Fifteen side-chain variants of an antibody Fv against a phage nuclease

The target was a nuclease from a member of the Herelleviridae, a family of tailed bacteriophages; the chain studied may be only one domain of it. The binder was an antibody Fv, a heavy-chain variable domain (VH) paired with a light-chain variable domain (VL). All structures were modelled, and every effect on binding reported here comes from a computed interface score, not from an experiment. Residues are numbered sequentially along each chain as shown.

Target nuclease: MGRPEHYVEGYLVDECRRRGWWTAKFTSPGMRGVPDQIIVTPKRTCFVETKSDVGSVRRQQIRVITMMRRAGAHVYVAHTRADVDAIIEELSTYNQI
Starting Fv, VH then VL: VH: QVQLQQPGAEVVKPGASVRLSCKASGYDFAGGWMNWVKQRPGQGLEWIGNIFPFSGFTNHNEKFKSKATLTADTSSSTAYMQLSSLTSDDSAVYYCARQSGSNEDIAYWGQGTTLTVSS VL: DVQMTQSPASLSVSVGETVTITCRASENIDFVFAWYQQKQGKSPQLLVYAFNNLAAGVPSRFSGSGSGTQYSLKINSLQSEDFGSYYCQHLALSRWTFGSGTKLEIK

The site combined helical, strand and loop surfaces. One helical stretch of the target offered Ala86 beside the acidic Glu89 and Glu90, with Asp83 nearby. Another carried Arg58, Ile62, Ile65 and Arg69, and a strand running through His74, Tyr76 and Val77 lay between the two chains' footprints. In the starting model, VH covered the acidic helix with Trp33, Phe52, Phe54, Ser55 and Phe57, while its third loop reached Arg69 and His74. VL placed Phe31 on the target's Ile62, Ile65 and Val77, paired Asp30 with Arg58, and set Ser94 against Asp83. Each variant below was built on the working design, meaning the best design up to that point.

1. With VH Phe54Met + VL Leu93Ser, predicted affinity for the target was greatly reduced, and the starting design was kept. Phe54, in the second VH loop, had packed on the target's Thr93; Leu93, in the third VL loop, had packed on Tyr76 and Ala86. Neither new side chain could be placed reliably in the model, so its new contacts are unknown. Both replacements gave up hydrophobic bulk or aromaticity, which may have weakened the packing, but the pair cannot be separated.

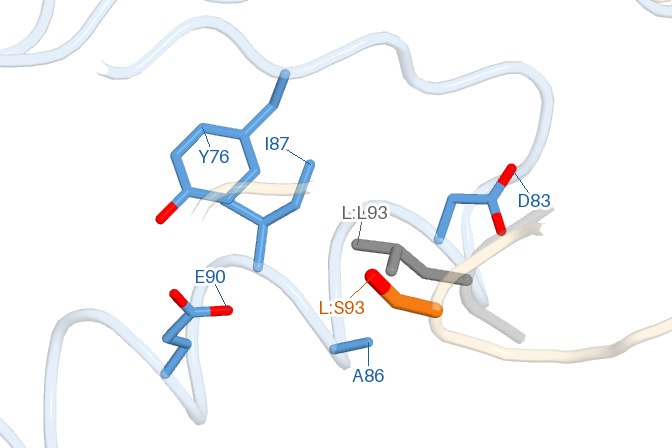
VL Leu93Ser, with the old side chain in gray, the new one in orange and the target's Tyr76, Asp83, Ala86, Ile87 and Glu90 in blue. Only one of the repeated predictions is pictured each time, with dashes for its possible hydrogen bonds; a bond that most other predictions lack is treated as absent in the text.

2. Against the target, the VH Asn103Asp variant was predicted to perform on par with the working design, so the replacement was not carried forward. Asn103, in the third VH loop, had hydrogen-bonded to the target's His74, and Asp103 held no steady contact. The neighboring Ser102 lost a backbone-to-backbone bond with Val75, while the backbone of Gly101 gained a hydrogen bond to Glu90. These changes perhaps offset one another.

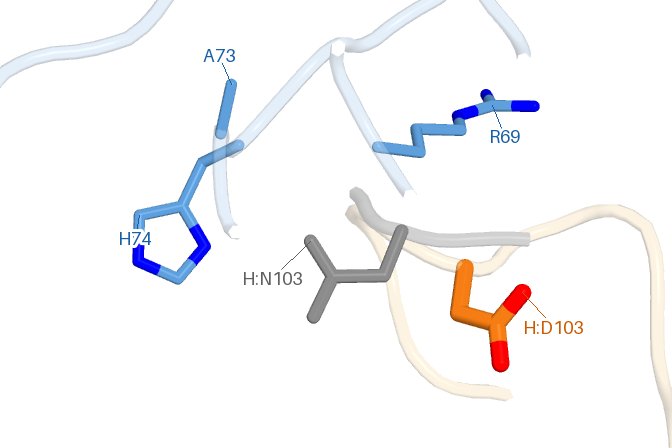
VH Asn103Asp near the target's Arg69, Ala73 and His74.

3. Under VH Ser55Asp + VL Val32Ile, the predicted affinity of the binder moved sharply downward, and the working design stood. Ser55 had hydrogen-bonded to the target's Glu89, and Val32, in the first VL loop, had packed on Val77 and His79. The model gave no dependable position for either new residue. An aspartate facing Glu89 would put two negative charges close together, a plausible cause of the loss, though the share due to Ile32 is unknown.

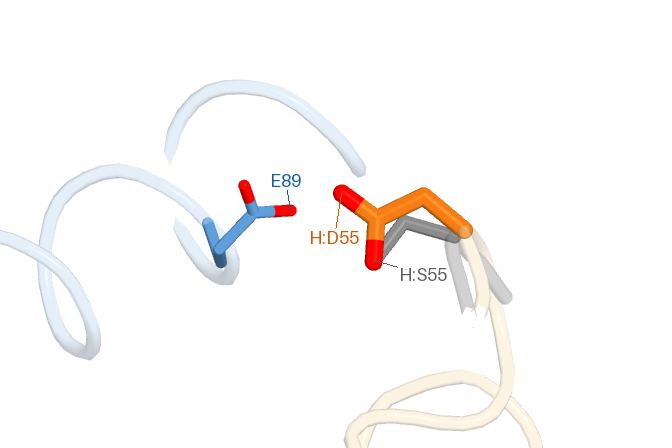
VH Ser55Asp, laid onto the earlier design's pose, beside the target's Glu89.

4. The complex formed by the target and the binder bearing VL Val32Leu was predicted to be no different in tightness from the working design, which therefore stayed as it was. Leu32 packed on the same two target residues as Val32 had, Val77 and His79. One aliphatic side chain had replaced another, and the slightly larger one seems to have been accommodated without any clear gain.

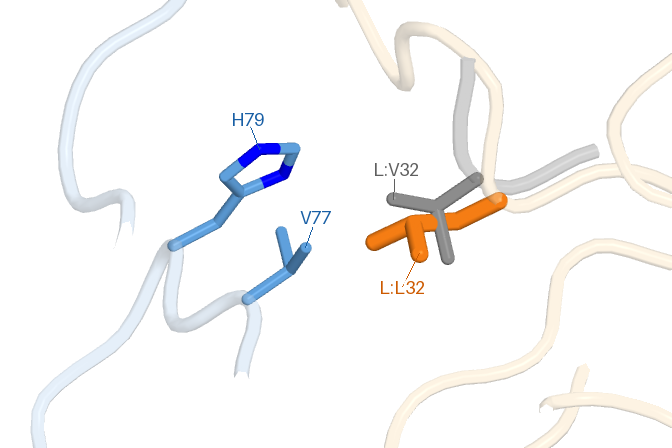
VL Val32Leu against the target's Val77 and His79.

5. The VL Asp30Gly variant showed improved predicted binding to the target, and Gly30 was carried forward. This is surprising on the contacts alone, because Asp30 had formed a salt bridge with the target's Arg58. In its place, the backbone of Gly30 hydrogen-bonded to Arg58, Phe31 packed on that same arginine, and the backbones of Asn28 and Leu93 gained hydrogen bonds to His79 and Asp83. VH Asn103 lost its bond to His74. Removing the side chain may have let the VL loop sit closer to the target.

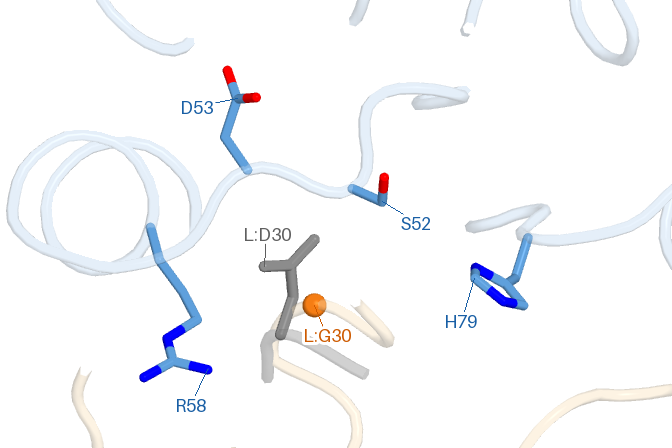
VL Asp30Gly near the target's Ser52, Asp53, Arg58 and His79.

6. VH Gly101Asp + VL Gly30Gln was evaluated for its effect on binding, and the predicted call was unfavorable; Gly101 and Gly30 were both retained. Gly101 had only grazed the target's Val75, Tyr76 and Glu90, and Asp101 made no steady contact. Gln30 packed on Lys51 and Val77 but gave up the backbone bond to Arg58. Phe31 also left Arg58, and VL Asn28 and Leu93 lost hydrogen bonds to Ser52 and Asp83, although VH Trp33 packed more widely on Glu89 and Glu90. A bulkier residue at VL position 30 may have disturbed its loop, but the aspartate in VH could equally have contributed.

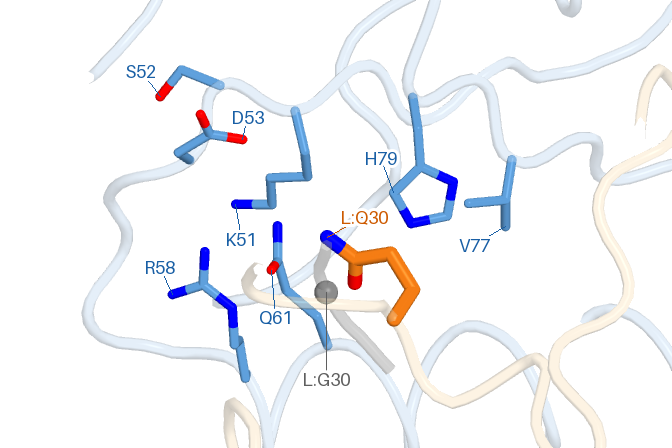
VL Gly30Gln with the target's Lys51, Ser52, Asp53, Arg58, Gln61, Val77 and His79.

7. With VH Glu104Gln, predicted affinity for the target improved, and Gln104 joined Gly30 in the working design. Glu104, in the third VH loop, had made no steady contact. The side chain of Gln104 hydrogen-bonded to the backbone of the target's Val77 and packed on that residue. Two VL backbone bonds, from Asn28 to His79 and from Leu93 to Asp83, were lost. The neutral amide probably suited this spot better than a charged carboxylate, which would have to give up more water to be buried.

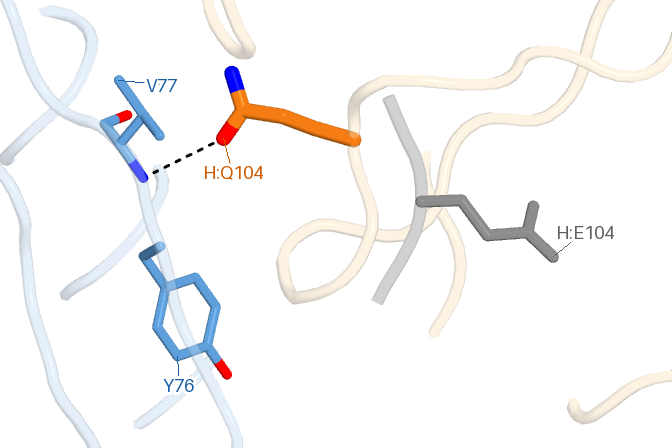
VH Glu104Gln at the target's Tyr76 and Val77.

8. Against the target, the VH Phe54Gly + VL Val32Leu variant was predicted to perform better than the working design, and both replacements were carried forward. Gly54 only just met Thr93, where Phe54 had packed, and VH Phe52 lost its packing on Glu89. Leu32 packed on Val77, as Val32 had. Elsewhere, VH Asn103 now hydrogen-bonded to Arg69 and packed on it. Leu32 had been neutral by itself in the starting design, which makes Gly54 the likelier source of the gain, but Gly54 was never tested alone and the contacts do not settle the matter.

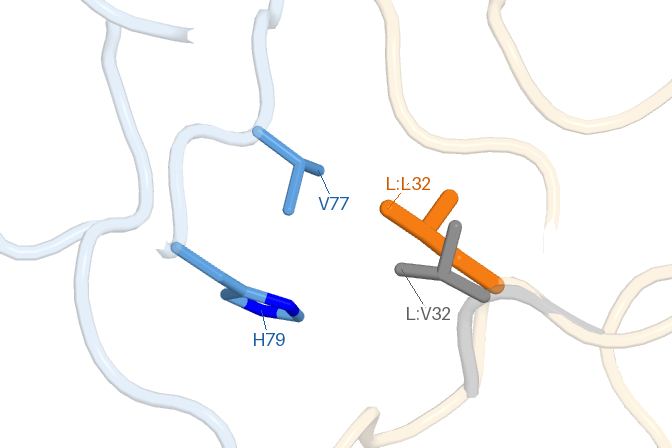
VL Val32Leu beside the target's Val77 and His79.

9. Under VH Trp33Tyr, the predicted affinity of the binder moved downward, so Trp33 was kept. Trp33, in the first VH loop, had packed on the target's Ala86 and hydrogen-bonded to Glu90. Tyr33 still packed on Ala86, and its side chain bonded to that residue's backbone, but the link to Glu90 was gone. VH Phe57 gained packing on Asp85. The smaller aromatic ring probably covered less of the helix.

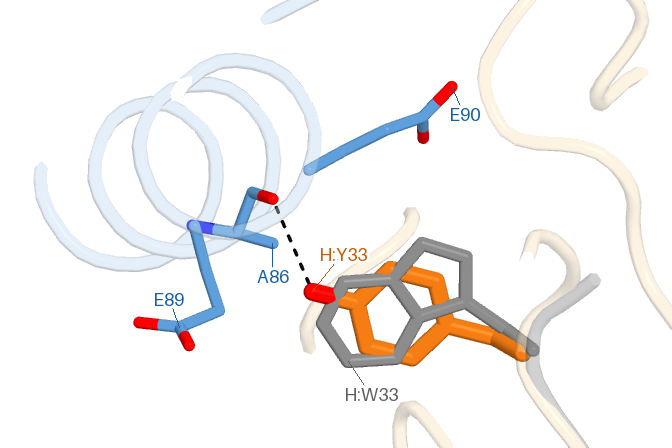
VH Trp33Tyr over the target's Ala86, Glu89 and Glu90.

10. The complex formed by the target and the binder bearing VH Phe57Glu was predicted to be much looser than with the working design, and Phe57 stayed. Phe57, at the end of the second VH loop, had packed on the target's Glu89. Glu57 remained against that residue, now with like charges close together, and repulsion is the likely cause of the loss. VH Trp33 shifted its contacts, packing on Glu89 but losing its hydrogen bond to Glu90, and VL Tyr71 lost its bond to Arg58.

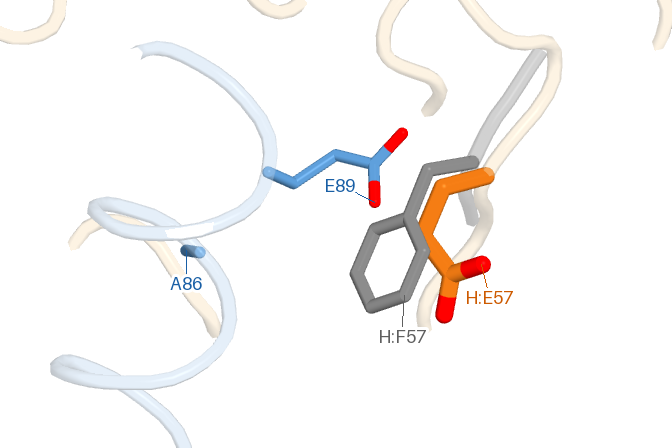
VH Phe57Glu facing the target's Ala86 and Glu89.

11. The VH Trp33Val variant showed much reduced predicted binding to the target, and Trp33 was again kept. Val33 had no steady contact with the target, so both the packing on Ala86 and the hydrogen bond to Glu90 disappeared. VH Phe52 and Phe57 moved onto Ala86, but Phe52 left Glu90 and Thr93, and Ser55 lost its bond to Glu89. Valine is probably too small to fill the space tryptophan had occupied.

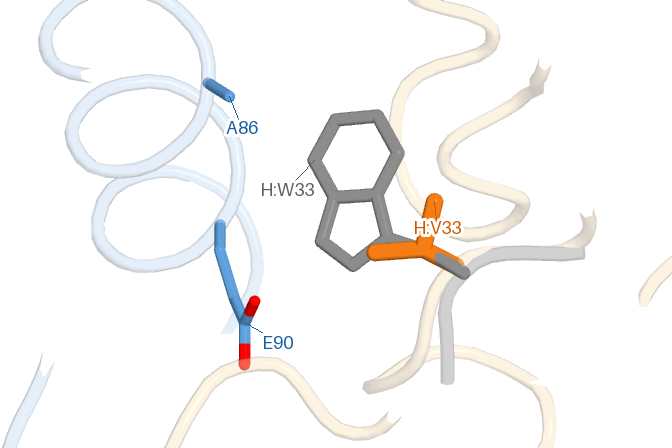
VH Trp33Val near the target's Ala86 and Glu90.

12. VH Phe57Asp was evaluated for its effect on binding to the target, and the predicted call was strongly unfavorable; the working design did not change. Asp57 still touched Glu89, but it too set a negative charge close to the target's own. VH Trp33 lost its hydrogen bond to Glu90, and VL Phe31 lost its packing on Gln61. As with the glutamate variant, charge repulsion is the simplest explanation.

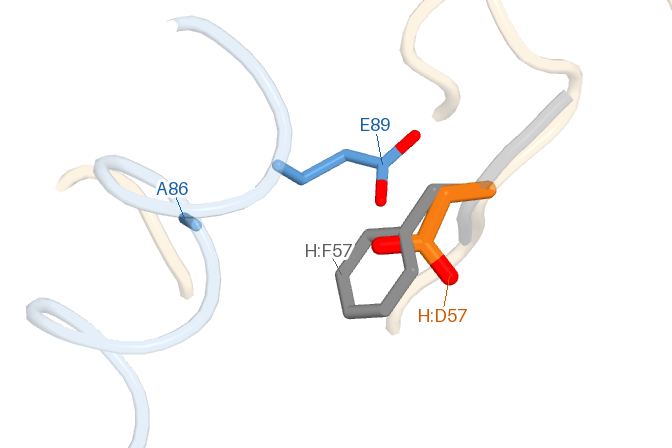
VH Phe57Asp beside the target's Ala86 and Glu89.

13. With VL Phe51Ile + VL Ser94Gly, predicted affinity for the target was reduced, and neither replacement was kept. Ile51, in the second VL loop, still packed on the target's Arg58, as Phe51 had. Gly94 preserved the backbone hydrogen bond to Asp83 but lost the side-chain bond to it and the packing on Ala82 and Asp83. The backbone bond from VL Gly30 to Arg58 also vanished. The missing serine side chain is a reasonable suspect, though the loss of aromaticity at position 51 may have mattered as well.

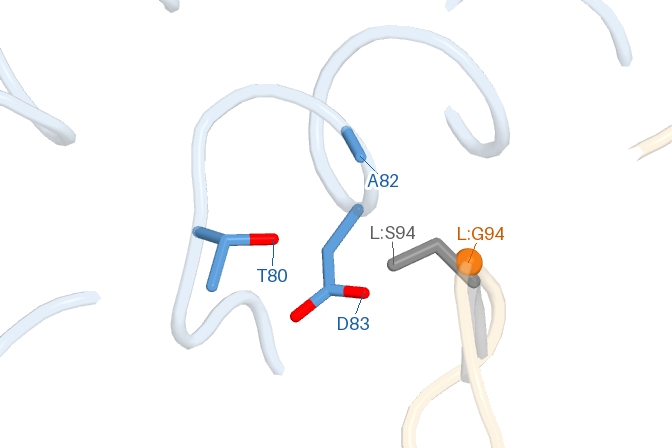
VL Ser94Gly at the target's Thr80, Ala82 and Asp83.

14. Against the target, the VH Phe57Ala variant was predicted to perform worse than the working design, which kept Phe57. Ala57 still packed on Glu89, but with far less side chain to do so. VH Trp33 lost its hydrogen bond to Glu90, and VH Asn103 lost both its bond to Arg69 and its packing there. The drop was less severe than with either acid at this position, which suggests that lost bulk and added negative charge were both harmful.

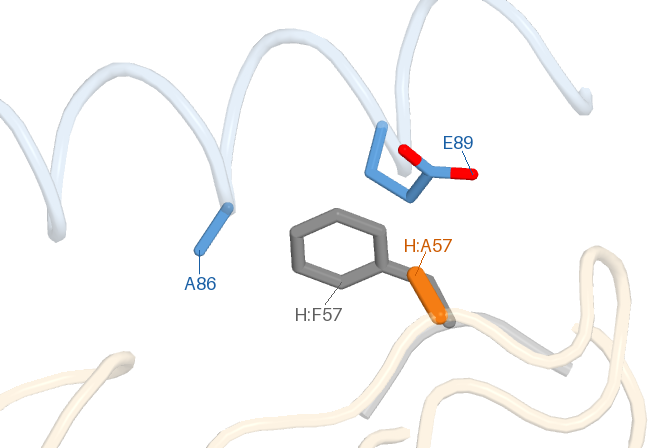
VH Phe57Ala with the target's Ala86 and Glu89.

15. Under VH Trp33Arg, the predicted affinity of the binder moved downward, and Trp33 remained in place. Arg33 formed a salt bridge with the target's Glu90, and its side chain hydrogen-bonded to the backbone of Ala86, while VL Leu93 gained packing on Ile87. Tryptophan's packing on Ala86 was lost. A favorable charge pairing apparently did not make up for the missing aromatic surface.

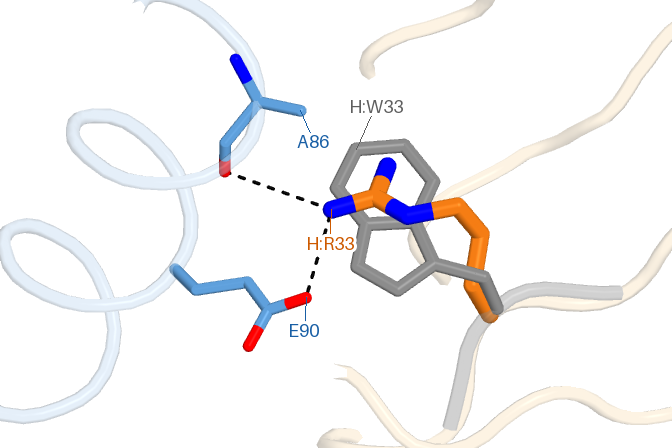
VH Trp33Arg with the target's Ala86 and Glu90.

The best design overall was therefore the one reached with the Phe54Gly + Val32Leu variant. It carried VH Phe54Gly and Glu104Gln together with VL Asp30Gly and Val32Leu, and it was predicted to bind far better than the starting Fv.

Final Fv, VH then VL: VH: QVQLQQPGAEVVKPGASVRLSCKASGYDFAGGWMNWVKQRPGQGLEWIGNIFPGSGFTNHNEKFKSKATLTADTSSSTAYMQLSSLTSDDSAVYYCARQSGSNQDIAYWGQGTTLTVSS VL: DVQMTQSPASLSVSVGETVTITCRASENIGFLFAWYQQKQGKSPQLLVYAFNNLAAGVPSRFSGSGSGTQYSLKINSLQSEDFGSYYCQHLALSRWTFGSGTKLEIK

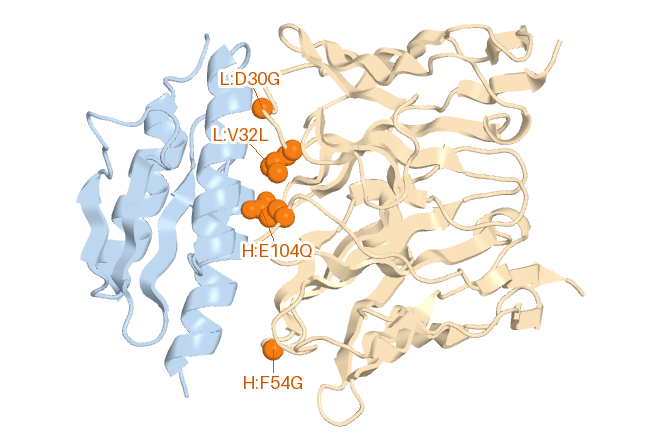
The whole final complex, with the target in pale blue, the binder in pale orange and the side chains that differ from the start as orange spheres.

Taken together, the predictions favor a binder that lays large, uncharged aromatic side chains on the target's acidic helix. At VH position 33 they favor tryptophan, which packs on Ala86 and bonds to Glu90; tyrosine, arginine and valine all fell short, valine most severely. At VH position 57 they favor phenylalanine against Glu89, with alanine too small and either acid worse still. Adding negative charge near Glu89 is best avoided, a caution that may extend to VH position 55, although aspartate was tried there only alongside another replacement.

Around the target's Val77, the predictions favor a neutral, polar glutamine at VH position 104 and an aliphatic residue at VL position 32, where valine and leucine scored alike when exchanged alone. Glycine at VL position 30 is favored over aspartate despite the lost salt bridge, and glutamine did no better there, though it was tested only in a pair. Other positions remain less certain. Glycine at VH position 54 arrived with a second replacement, and the value of leucine at VL position 93, and of phenylalanine and serine at VL positions 51 and 94, rests on paired variants. VH Asp105, which forms a salt bridge with Arg69 in the final model, was never varied; keeping it is sensible, but its contribution is untested.